The starting design is an 84-residue helical minibinder that lays its first two helices against a PemK/MazF family toxin from a type II toxin-antitoxin system.

Target sequence: MKGKIVLVPFPFTDLTAAKLRPALVIYEGEKDVVLAFLSSKVPSELSDADVLVTKNHTEAGLKVDSVIKLDKIATVLKDLIVGELGELDEELRSKVNRKLKKMLEM

Starting binder sequence: GRAETLAEMRRLQEVFDRATIEFLRRQLAAVGPDASDDDLDEAFRLSVPYDREFFLAVEGYIEGELPAEEALRRLRSIIERISQ

On helix 1, binder L24, R25 and L28 gather around target L104, and R25 hydrogen bonds to the backbone of target M103. On helix 2, binder F44 sits among target I26, Y27, V34 and L100, while binder D37, D41 and R52 form salt bridges with target K101, K2 and D32, respectively. Farther along, binder F55 and V58 reach target L80 and F12. All complexes here are computer models, and the binding outcomes drawn from them are predictions, not measurements.

## Variant 1: I21V

The binder edit I21V comes out behind the starting design in the prediction. I21, on helix 1, only grazes target I73, M103 and L104, yet with valine the binder cannot be placed reliably on the target. Such light contacts do not explain why one methyl group should matter here. I21 stays.

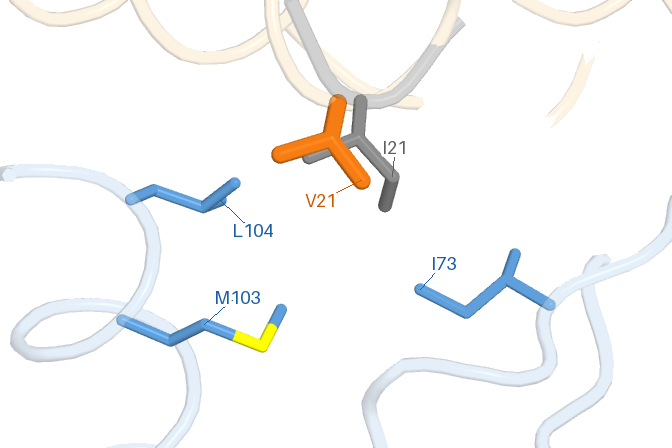
Binder edit I21V, with the old side chain in gray, the new one in orange, and target I73, M103 and L104 in blue. Each close-up shows one of several predicted models, with close polar atoms joined by dashes; the text follows the consensus of the predictions, so the two can differ.

## Variant 2: Q13Y+V48A

Q13Y+V48A also falls behind the start. On helix 1, Q13 has no steady partner, whereas tyrosine lies against target F12. On helix 2, V48 touches target D32 and T75, and alanine keeps only T75. Elsewhere, the gains include a salt bridge from binder D17 to target K72, while binder F55 leaves target L80. The lost bulk at 48 may outweigh the new contacts, but the pair cannot settle that. Neither edit is kept.

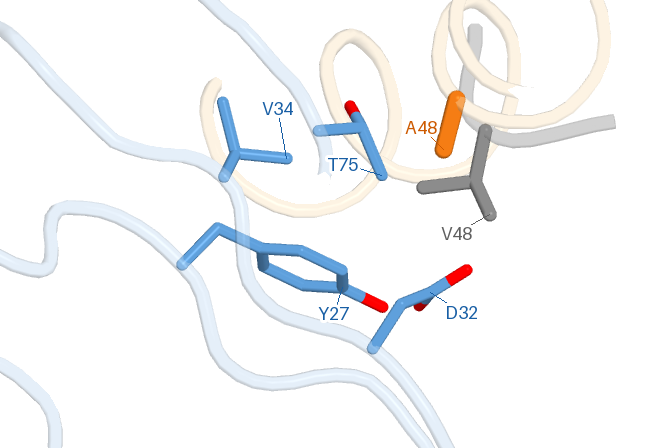
Binder edit V48A with target Y27, D32, V34 and T75.

## Variant 3: D34G+I62V

With D34G+I62V, the design comes out ahead and becomes the best design so far. Binder position 34, in the loop between helices 1 and 2, makes no lasting target contact either way. On helix 2, I62 brushes target F12 and D14, and valine brushes T13 instead. Glycine may ease the turn between the helices, but the contacts offer no clear cause, and neither edit can be credited alone.

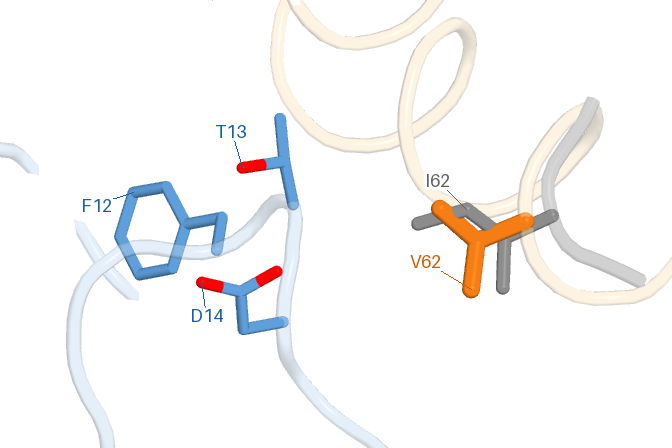
Binder edit I62V with target F12, T13 and D14.

## Variant 4: F55I

F55I finishes about level with the best design so far and is not carried forward. The phenylalanine on helix 2 rests against target F12 and L80, while isoleucine merely skims target T75. Since giving up that packing makes little difference, the ring probably adds less to predicted binding than its contacts suggest.

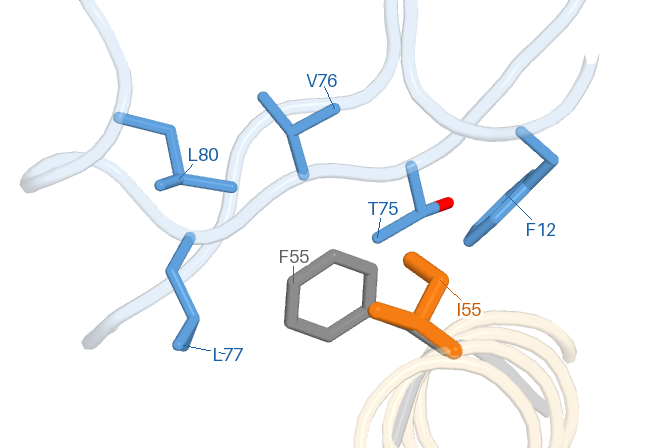
Binder edit F55I with target F12, T75, V76, L77 and L80.

## Variant 5: V48A

On its own, V48A lands far behind in the prediction. Valine here fits against target Y27, D32 and T75, and alanine reaches only T75. Binder D37 also slips off target N97. The likely reading is that valine's branched side chain fills a space between helix 2 and the target's strands that a single methyl cannot. V48 is retained.

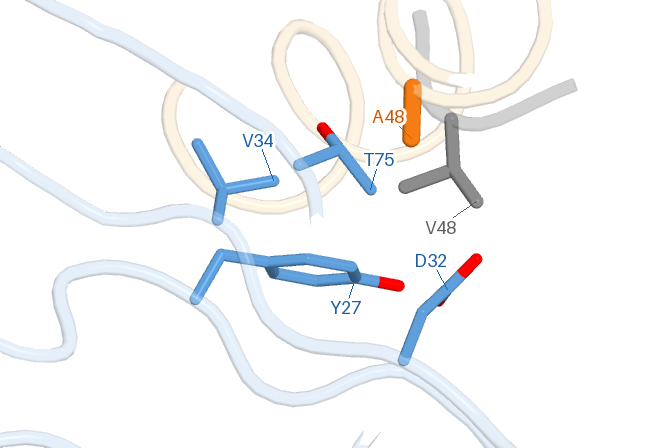
Binder edit V48A beside target Y27, D32, V34 and T75.

## Variant 6: R25Y+F44T

The prediction puts R25Y+F44T far behind, and both edits are dropped. Beforehand, binder R25 hydrogen bonds to the backbone of target M103 and leans on L104 and M106, while binder F44 covers target I26, Y27, V34 and L100. The variant has no trustworthy bound arrangement from which to read new contacts. Tyrosine lacks arginine's flexible, charged reach, and threonine is much smaller than phenylalanine, so either edit could be responsible.

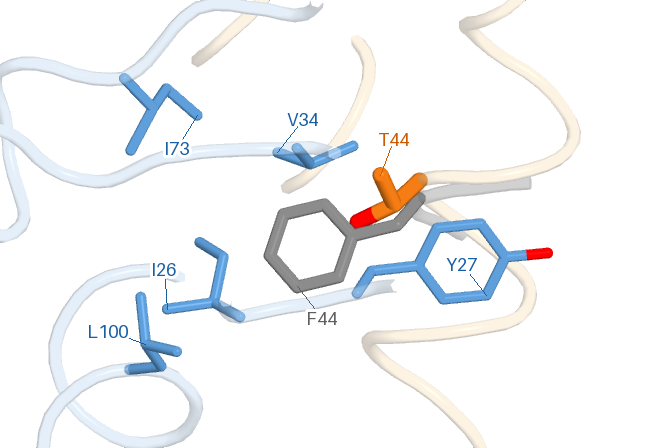
Binder edit F44T, with the variant overlaid on the earlier design's pose, among target I26, Y27, V34, I73 and L100.

## Variant 7: A35D

A35D leaves the prediction essentially unchanged. Alanine in the binder's loop hardly reaches target K101, whereas aspartate makes both a salt bridge and a backbone hydrogen bond with it. Binder R25 also gains a salt bridge to target E105, but binder D37 and L40 lose their packing against target N97 and L100. The gains and losses may cancel, and exposed charge pairs often yield little because water competes for them. A35 stays.

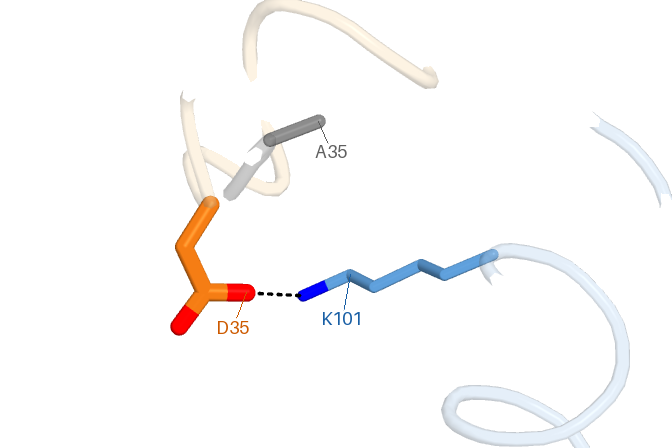
Binder edit A35D with target K101.

## Variant 8: E59R

E59R moves ahead in the prediction and joins the best design so far. Glutamate, late in helix 2, makes only glancing contact with target L15, while arginine settles against it. Arginine's longer aliphatic stem plausibly suits a leucine better. The charge reversal may help too, although no salt bridge appears in this model.

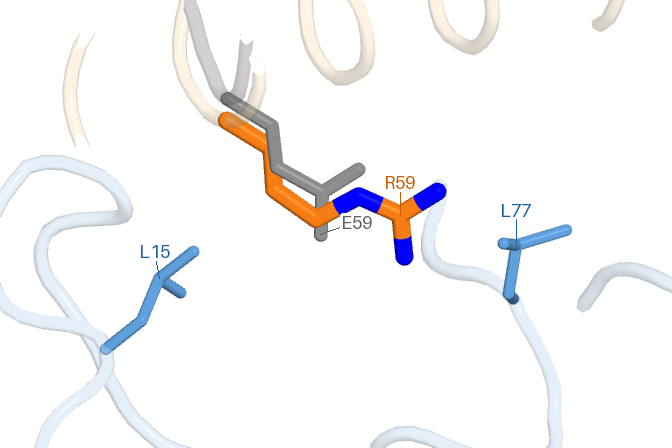
Binder edit E59R with target L15 and L77.

## Variant 9: R10T+F44Y

R10T+F44Y trails the best design so far by a wide margin and is set aside. On helix 1, R10 lies against target T13, which the shorter threonine scarcely reaches. Tyrosine at binder position 44 keeps target I26, Y27 and V34 but loses L100. Its hydroxyl may be unwelcome in this largely nonpolar patch, though the loss at position 10 could contribute as well.

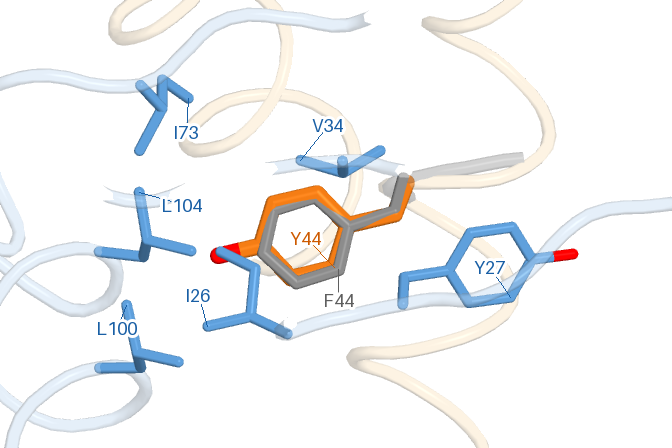
Binder edit F44Y among target I26, Y27, V34, I73, L100 and L104.

## Variant 10: R52K

R52K comes out behind, so arginine stays. From helix 2, R52 forms a salt bridge with target D32, while lysine only flicks past target D32 and L77. Positive charge alone is apparently not enough. Arginine's extra reach and broad guanidinium group probably let it meet a carboxylate that lysine cannot hold.

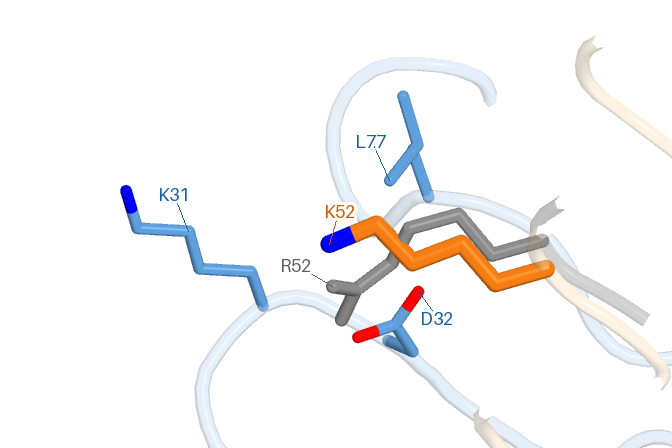
Binder edit R52K with target K31, D32 and L77.

## Variant 11: D51A+F55N

D51A+F55N pulls ahead in the prediction, and both edits are carried forward. Alanine at binder position 51 gives up aspartate's hydrogen bond to target T75 but still sits against it. One helical turn along, asparagine trades phenylalanine's packing with target F12, L15 and L80 for a hydrogen bond to the T75 backbone. Binder R59 now forms a salt bridge with target D79, while binder V48 loses touch with T75. An amide is a natural partner for a strand's backbone, and removing an acid may help near target D32, but the two edits are not separated here.

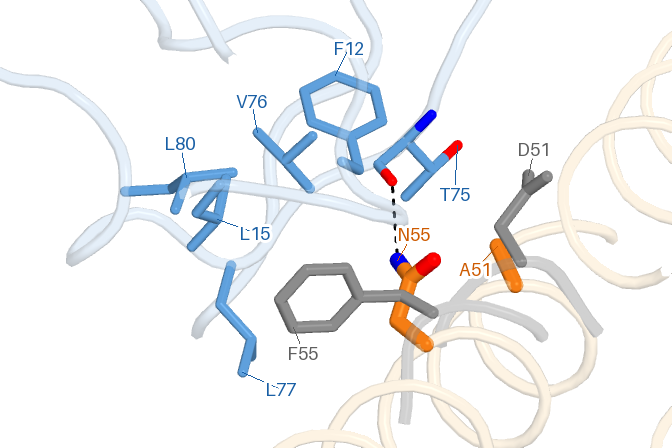
Binder edits D51A+F55N with target F12, L15, T75, V76, L77 and L80.

## Variant 12: I78A

I78A comes out ahead and enters the best design so far. This position is on binder helix 3, where neither side chain keeps contact with the target. The changes appear elsewhere: binder R10 and I21 pick up target P11 and D71, respectively, and binder F44 loses target L100. A smaller residue may let the helices settle differently, but that is an indirect inference.

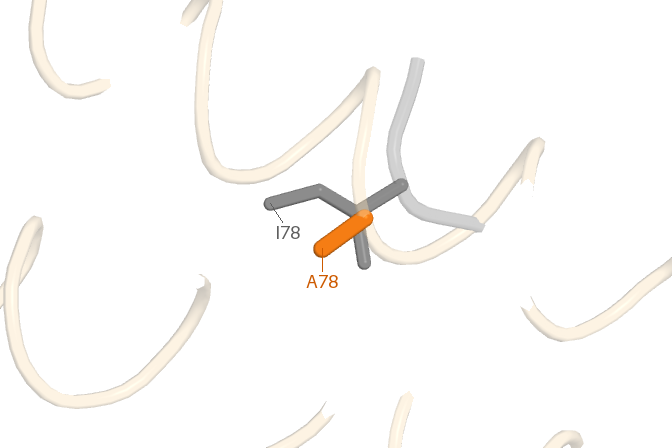
Binder edit I78A, with no target residue near enough to be drawn.

## Variant 13: I21V

In this background, I21V runs about even with the best design so far and is not adopted. Isoleucine now rests on target D71, whereas valine only grazes target L104, and binder N55 gains contact with target L77. The same edit falls behind in the starting design, so its effect seems to depend on the rest of the binder.

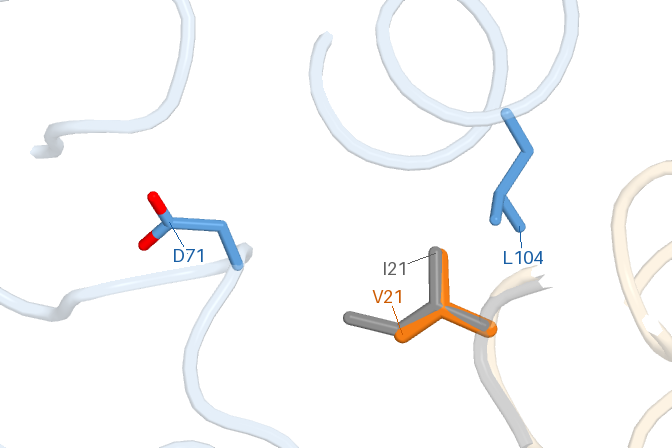
Binder edit I21V with target D71 and L104.

## Variant 14: V62A

V62A makes no clear difference to the prediction. By this stage, valine at the far end of helix 2 has no consistent target contact, and alanine has none either. There is presumably little interface to lose here. V62 remains.

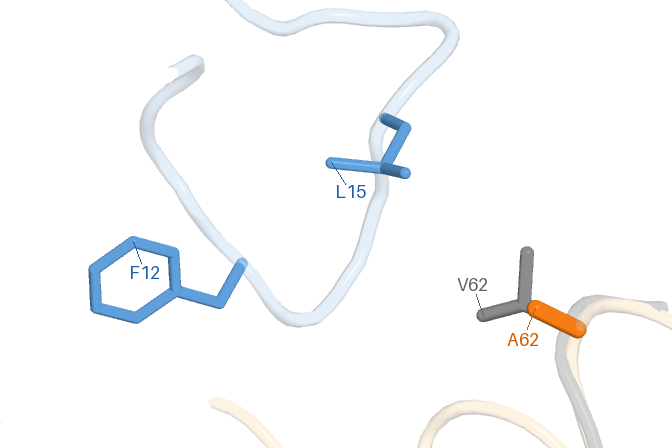
Binder edit V62A with target F12 and L15.

## Variant 15: V58E+R59N

V58E+R59N ends up behind, and neither edit is kept. Glutamate at binder position 58 still contacts target T13, as valine does, but asparagine at 59 loses the salt bridge to target D79 and finds no replacement. Binder M9, R10 and I21 also lose contacts, while binder F44 and V62 gain them. Removing a positive charge and adding a negative one near an acidic target residue is a plausible cause.

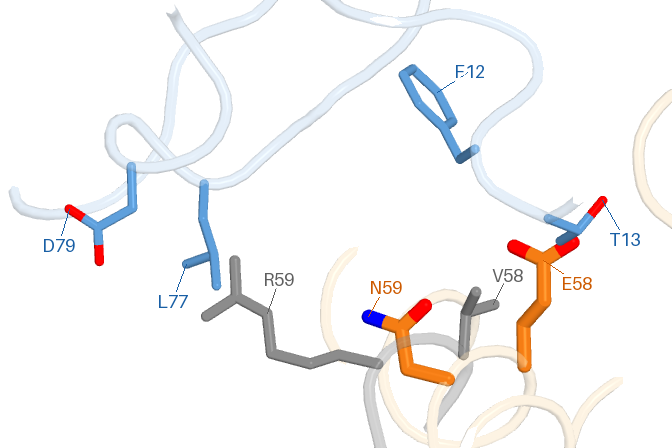
Binder edits V58E+R59N with target F12, T13, L77 and D79.

## Variant 16: L6E+R59P

L6E+R59P drops far behind in the prediction and is discarded. Binder L6 loses its packing against target T13, binder R59 loses its salt bridge to target D79, and neither replacement holds a target contact. Proline also lacks the backbone amide hydrogen that a helix uses, so it may distort helix 2. How much of the loss belongs to each edit is unresolved.

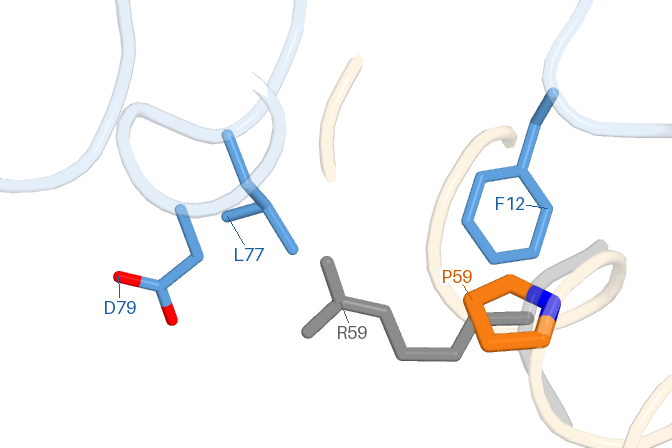
Binder edit R59P with target F12, L77 and D79.

## The final design and what the target favors

The best design overall is variant 12, which carries D34G+D51A+F55N+E59R+I62V+I78A. It comes out far ahead of the start in the prediction, and its interface is modelled with confidence.

Final binder sequence: GRAETLAEMRRLQEVFDRATIEFLRRQLAAVGPGASDDDLDEAFRLSVPYAREFNLAVRGYVEGELPAEEALRRLRSAIERISQ

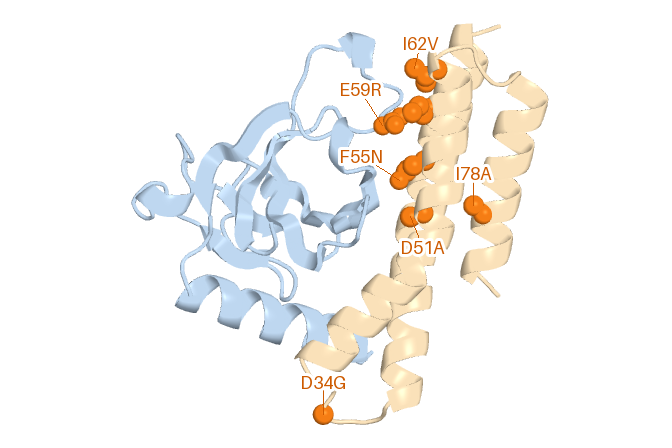
The whole final complex, with the target in pale blue, the binder in pale orange, and side chains that differ from the start as orange spheres.

The predictions favor a helix 2 with a nonpolar center and well-placed arginines. The clearest evidence comes from single edits: valine over alanine at binder position 48, against target Y27 and D32; arginine over lysine at 52, paired with target D32; and arginine over glutamate at 59, which ends up paired with target D79. Phenylalanine at 44 appears to suit target I26, Y27 and V34, although it is only ever changed alongside another residue. At target T75, binder A51 and N55 are favored as a pair.

Around that center, the model keeps binder L24, R25 and L28 on target L104, binder L6, M9 and R10 on the target's T13 loop, and binder D37 and D41 opposite target lysines, though none of these is tested alone. Away from the interface, alanine is favored over isoleucine at binder position 78.

The predictions argue against shrinking binder V48 or shortening R52 and, less directly, against a small or hydroxyl-bearing residue at 44 and asparagine or proline at 59. Extra contacts are not enough in themselves, as an added salt bridge from binder position 35 brings no predicted gain.